A tyrosine on a helix near the target's N-terminus stands out in this site, beside a short strand that runs into an acidic turn. The target is a bacterial pyridoxamine 5'-phosphate oxidase family protein, and the binder is a nanobody. All structures and outcomes here are computed rather than measured, so real binding may differ.

Target sequence: MLTEKFYEVLNHEGVVSIVSWGVDEAHVTCTWNSYLVVTADERILIPAAGMNSTEKDVNQNDRVKLTLGAREVMGYNNYLGTGFEIGGNAKFLTIGSEYDMMKDKYPFLNRVLEITITSAKQLL

Starting nanobody: QVQLVESGGALVQPGGSLRLSCAASGFTGNIVYARWYRQAPGKEREWVAGIDYEIDKESYEDSVEGRFTISRDDARNTVYLQMNSLKPEDTAVYYCAALERLHPHYRKFYWGQGTQVTVSS

Predicted structure:
């Protein structure tokens, strides 16, 4: 479940790390906080134009981990700065109403990375 | 200043129906989506249904699909959850939530205070 604090983080620019591993070696890519679009049923949509290693991993093992944060958002113990670890199952979309909506927002994409969230944990 | 107020929770027999309402006020931006959640005693709050205003898409958790219907009335700024064929397992506090977009890159998420639904035989 995504909290109010998570949405506050998304309102500040930062780097989102995306980790996949397929069957062996972990691969890491990144995107921006501002590129994450959360759907009404708590999925995350991300515009993708590269991510070839990520896509190969996901085709073999669809589990992924994301981390993101913002220095501007209050964290634990009233220290400024907080972030989240997101666990989920990923797939790449090439058609559909959500693909079309994302393509309108981010014309550079050629796929949409869809993450069905399985866990969300505040880290800081 | 922004408020989501749920109503319609009641005690009902198994197989019965209820309609929950979520009246929204104080928004200055556009509502992007609305959601219903529920929380049974001793359990984590879980997503039940959502309606995406941008693509006009409703979605449902598997156990309620076919029994529950989410809808909206834009003139009244109200979101509904029609619950049919209620089961004891549907007993919970039901919460409405909504995402407001104030600016293309600025969003705020709001919760209501909840309404109790009890399904007992």
């Amino acid at each position: 479940m995504l909290t109010e604090k998570f949405y506050e983080v998304l309102n500040h620019e930062g780097v989102v790390s995306i980790v996949s591993w397929g069957v062996d070696e972990a691969h890491v890519t990144c995107t921006w906080n501002s590129y994450l679009v959360v759907t009404a049923d708590e999925r995350i949509l991300i515009p993708a134009a590269g991510m070839n290693s990520t896509e190969k991993d996901v085709n073999q093992n669809d589990r992924v981990k994301l981390t993101l944060g913002a220095r501007e958002v209050m964290g634990y113990n009233n220290y400024l700065g907080t972030g989240f670890e997101i666990g989920g199952n990923a797939k790449f979309l090439t058609i559909g109403s959500e693909y079309d909506m994302m393509k309108d927002k981010y014309p550079f994409l050629n796929r949409v990375l869809e993450i069905t969230i399985t866990s969300a944990k505040q880290l800081l | 200043q922004v408020q989501l107020v749920e109503s319609g929770g009641a005690l009902v027999q198994p197989g019965g129906s209820l309609r929950l309402s979520c009246a929204a006020s104080g928004f200055t931006g556009n509502i992007v989506y609305a959601r219903w959640y529920r929380q049974a005693p001793g359990k984590e709050r879980e997503w039940v249904a959502g309606i995406d205003y941008e693509i006009d898409k409703e979605s449902y958790e598997d156990s309620v699909e076919g029994r529950f219907t989410i809808s909206r009335d834009d003139a009244r700024n109200t979101v509904y959850l029609q619950m049919n064929s209620l089961k004891p397992e549907d007993t919970a506090v039901y919460y409405c939530a909504a995402l407001e977009r104030l600016h293309p890159h600025y969003r705020k998420f709001y919760w209501g205070q909840g309404t109790q639904v009890t399904v007992s035989s």

Numbering is sequential along each chain. Initially, the binder's Y33, R35, L99 and F109 surround that tyrosine, target Y7. CDR1 and the framework meet the strand and turn at target T39 to E42, while CDR2 reaches the helix bearing target E98 and M101. Each variant is made from the incumbent, the best design so far, and compared with it.

I51M, in CDR2, leaves computed binding about level. Isoleucine and methionine both merely graze target A40, which suggests that neither adds much to the interface. The start remains the incumbent.

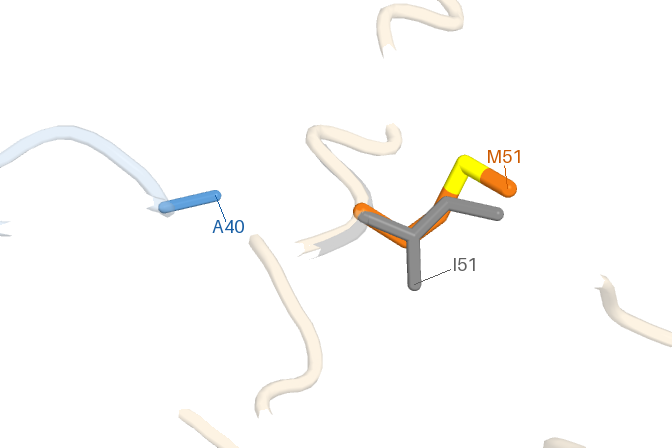
I51M beside target A40, with the old side chain gray, the new one orange and the target blue. In every panel, a dashed line is a polar contact in that particular model; only those that persist from model to model count as bonds in the text.

Y110D, in CDR3, is expected to reduce affinity greatly. The tyrosine only brushes target E4, yet the variant cannot be placed reliably on the target. Aspartate may repel that glutamate, or the ring may be needed to support the loop.

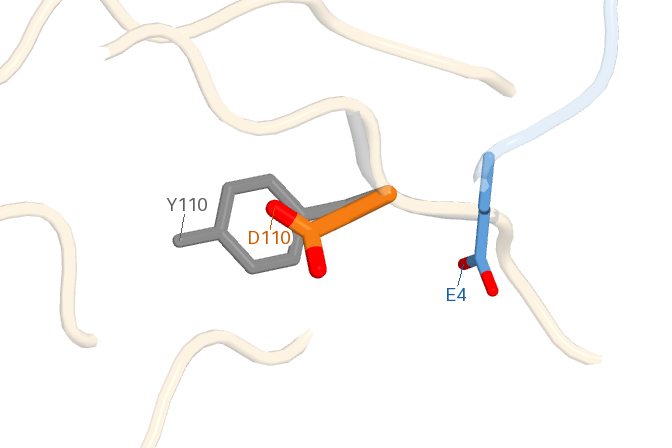
Y110D laid onto the earlier design's pose, near target E4.

With Y33R in CDR1, computed binding goes down sharply. The tyrosine hydrogen-bonds to target Y7 and rests against T39 and A40, whereas arginine yields no dependable complex. A flexible, charged chain is probably a poor substitute for a flat ring here.

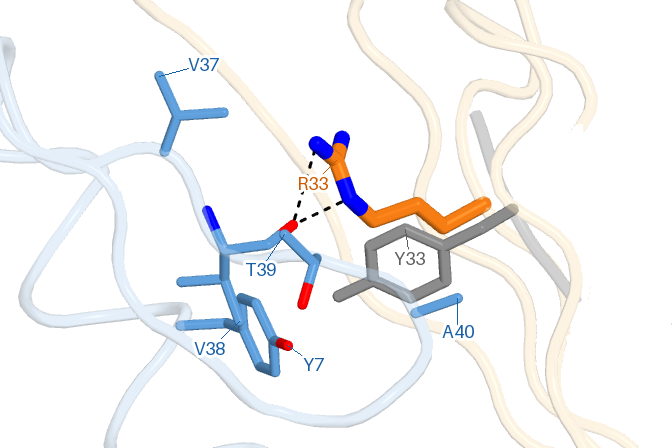
Y33R with target Y7, V37, V38, T39 and A40.

Together, the CDR2 replacements G50S and D52N lower predicted affinity steeply. Both original residues lie just within reach of target A40, and the variant's binding position is uncertain. Serine may crowd the site or the lost charge may matter, but the pair does not separate these effects.

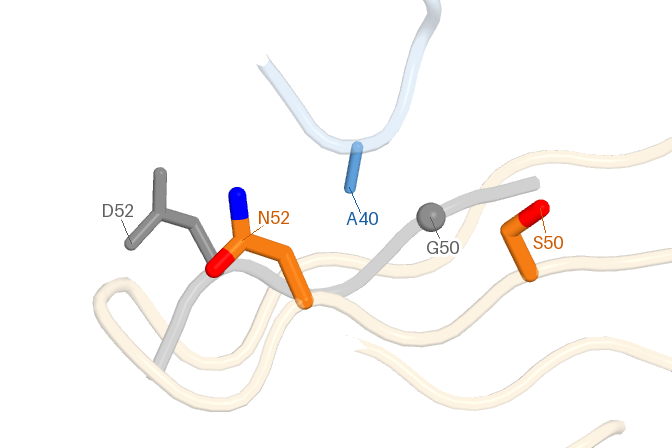
G50S and D52N near target A40.

H103R, in CDR3, is expected to enhance affinity greatly, and this variant becomes the incumbent. Neither histidine nor arginine keeps a consistent contact with the target, and binder R107 loses a hydrogen bond to the backbone of target L10. The contacts do not explain the gain.

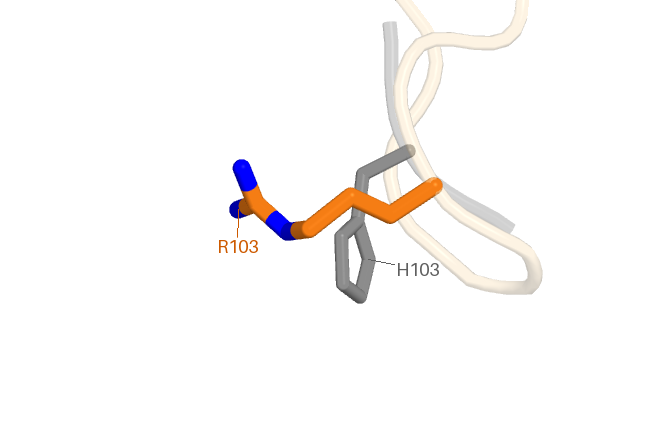
H103R, with no target residue close enough to draw.

Computed binding falls a long way with K57G and S59D in CDR2. In the incumbent, K57 forms a salt bridge with target E98, despite the nearby positive charge of target R43, and S59 lies against target D41. The variant has no trustworthy placement. Removing a positive charge and adding a negative one plausibly suits this acidic patch badly, though neither replacement can be blamed alone.

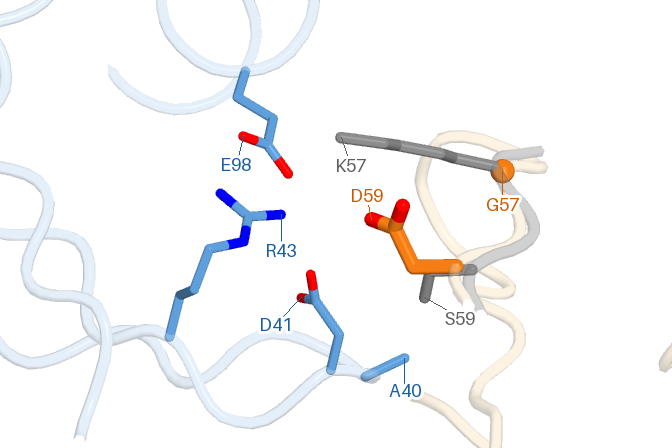
K57G and S59D with target A40, D41, R43 and E98.

Pairing R35G in CDR1 with I55V in CDR2 is expected to reduce affinity severely. R35 hydrogen-bonds to the backbone of target T39 and A40 and forms a salt bridge with E42, while I55 leans on target E98 and M101. No clear binding arrangement survives. Losing the whole arginine side chain is the larger chemical change, but the shorter valine could also contribute.

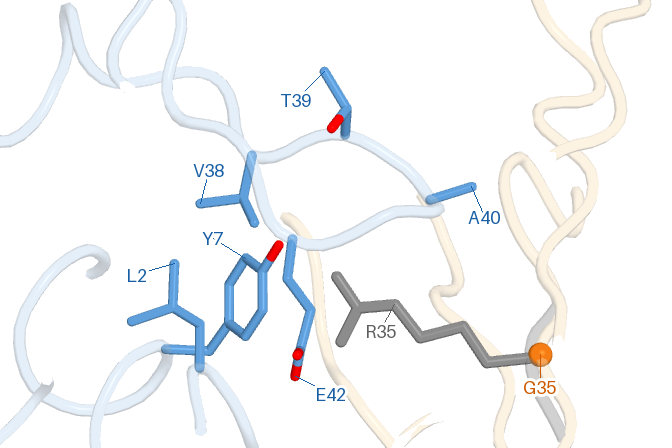
R35G laid onto the earlier design's pose, with target L2, Y7, V38, T39, A40 and E42.

D52L, in CDR2, makes little difference to predicted affinity. Aspartate skims target A40, whereas leucine settles against target M101, and the binder's E54, P-free loop neighbours aside, joins I55 and K57 in gaining contacts on the same helix. Binder W47, however, loses contact with target E42. These changes may offset one another, and the incumbent stays.

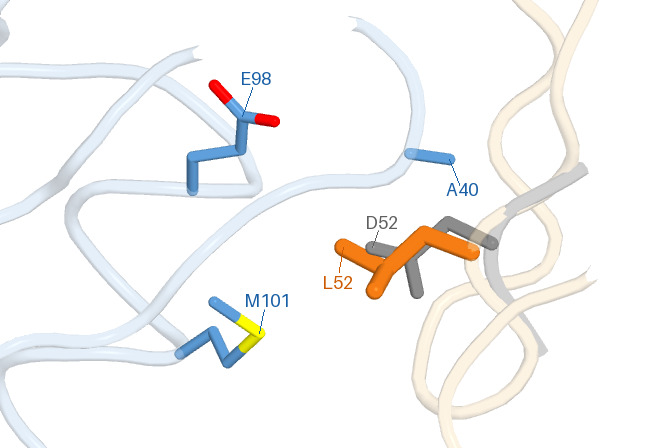
D52L with target A40, E98 and M101.

R35L, in CDR1, sends computed binding far down. Leucine still touches target A40, but cannot supply the backbone hydrogen bonds or the salt bridge to E42. Binder Y37 also stops pressing against target E42. Nonpolar contact alone appears insufficient at this position.

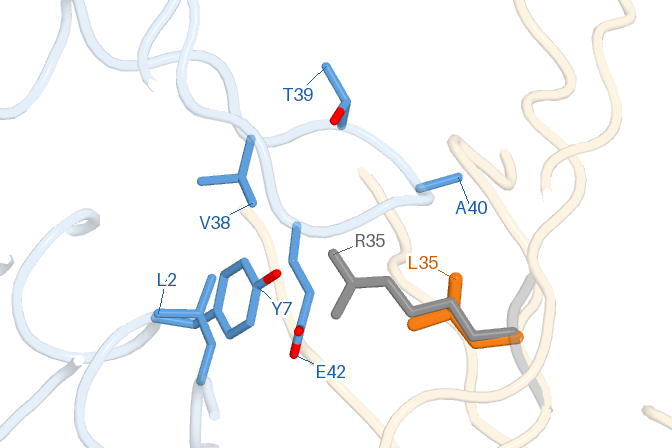
R35L with target L2, Y7, V38, T39, A40 and E42.

A large drop in computed binding follows F109T in CDR3. The phenylalanine lies across target E4 and Y7, and with threonine the complex is no longer predicted reliably. A small polar side chain probably cannot cover this face of the helix.

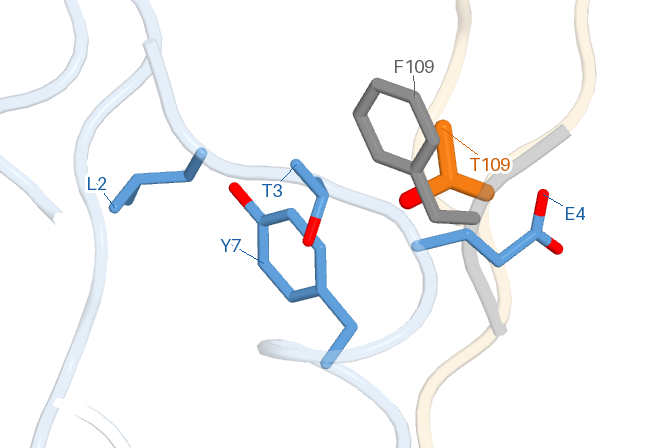
F109T with target L2, T3, E4 and Y7.

F109L is expected to reduce affinity greatly as well. Leucine keeps the contact with target Y7 but not E4. Elsewhere, binder R107 gains contact with target L10, and binder W47 parts from target E42. Taken with the threonine result, this suggests that the ring's size and shape matter beyond its hydrophobicity.

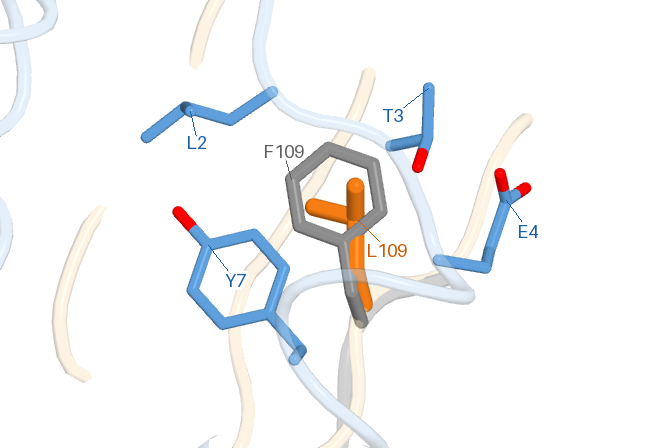
F109L with target L2, T3, E4 and Y7.

With K57D in CDR2 and R107I in CDR3, computed binding goes down heavily. K57 pairs with target E98, while R107 hydrogen-bonds through its own backbone to target N11 and also bonds to the backbone of target L36. The variant finds no convincing fit. Aspartate could repel E98, and branched isoleucine could disturb CDR3, but their shares are unknown.

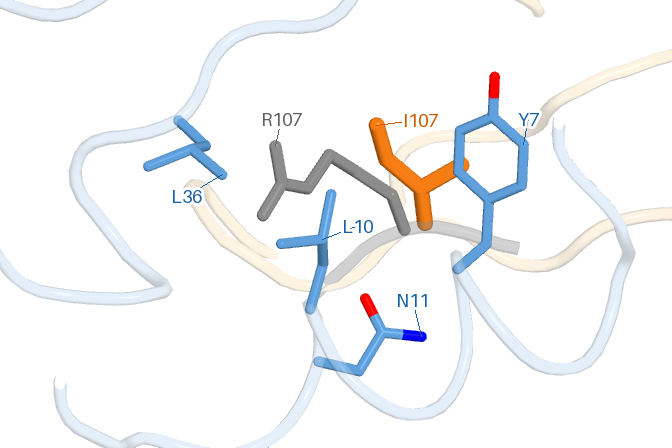
R107I with target Y7, L10, N11 and L36.

I55P in CDR2 and R107K in CDR3 are together expected to enhance affinity, and both pass into the new incumbent. Proline keeps the contacts with target E98 and M101 and adds S97. Lysine retains the backbone bond to target N11 but loses the bond to L36. Binder D52 now nestles against target T39 and A40 and hydrogen-bonds to the A40 backbone. Meanwhile, salt bridges from binder R35 to target E42 and from binder E54 to target K105 disappear, as does the packing of binder Y37 against E42. A better-seated CDR2 may outweigh these losses, although neither replacement is tested alone.

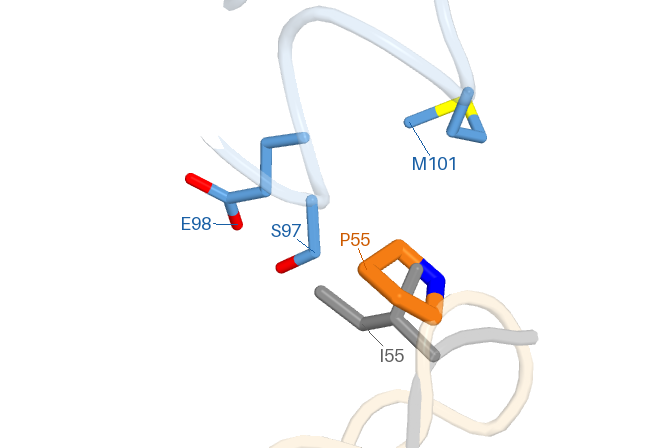
I55P with target S97, E98 and M101.

D52W, in CDR2, brings predicted affinity down sharply. The incumbent's aspartate fits against target T39 and A40, though close to the negative charges of D41 and E98. Tryptophan removes that charge conflict, yet leaves the binding position unresolved. Since leucine is tolerated in an earlier background, excess bulk is a plausible cause, as is loss of the newly formed hydrogen bond.

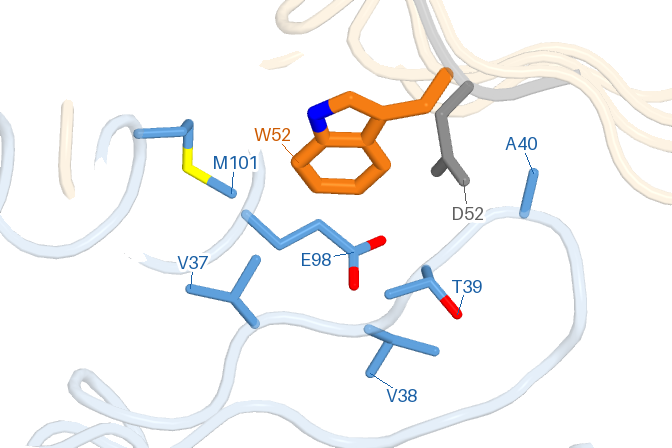
D52W with target V37, V38, T39, A40, E98 and M101.

Computed binding goes up with Y33F in CDR1, making this variant the incumbent. Phenylalanine gives up the hydrogen bond to target Y7 and keeps the contacts with V38, T39 and A40. Considering the arginine result too, the ring seems to be the useful part, and the hydroxyl may cost more to bury than its bond repays.

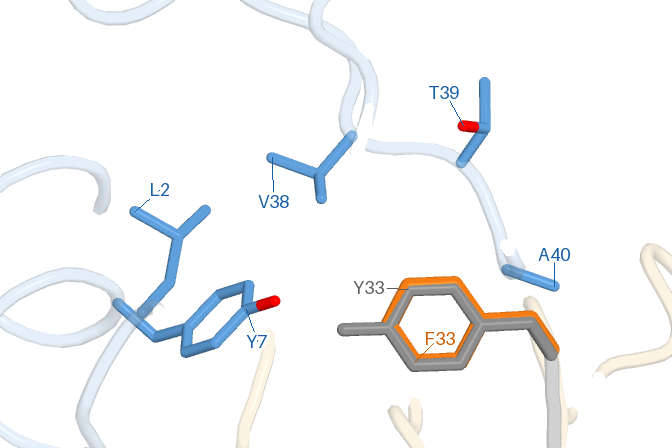
Y33F with target L2, Y7, V38, T39 and A40.

The best design overall carries Y33F, I55P, H103R and R107K, and its predicted binding is far better than that of the start.

Final nanobody: QVQLVESGGALVQPGGSLRLSCAASGFTGNIVFARWYRQAPGKEREWVAGIDYEPDKESYEDSVEGRFTISRDDARNTVYLQMNSLKPEDTAVYYCAALERLRPHYKKFYWGQGTQVTVSS

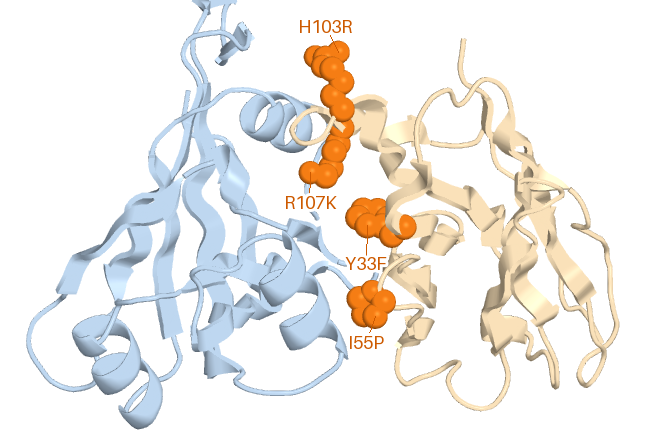
The final complex, with the target pale blue, the binder pale orange and side chains that differ from the start as orange spheres.

Against this target, the predictions favor phenylalanine at binder position 33, over target V38 to A40, and at 109, over target E4 and Y7. They also favor arginine at 35, whose hydrogen bonds to the backbone of target T39 and A40 persist even when its salt bridge goes. In CDR2, the preferred combination has a compact D52 reaching target A40, P55 against the helix at target S97 to M101, and a positive K57 facing target E98, although proline's benefit is seen only alongside R107K. In CDR3, arginine is favored over histidine at 103 and tyrosine over aspartate at 110, despite little or no direct contact. The predictions argue against trading the rings at 33 and 109 for charged or smaller side chains, removing the hydrogen-bond donors at 35, or putting a very bulky residue at 52. Less certainly, because the evidence comes from paired replacements, they also disfavor acidic side chains at 57 and 59, near target E98 and D41.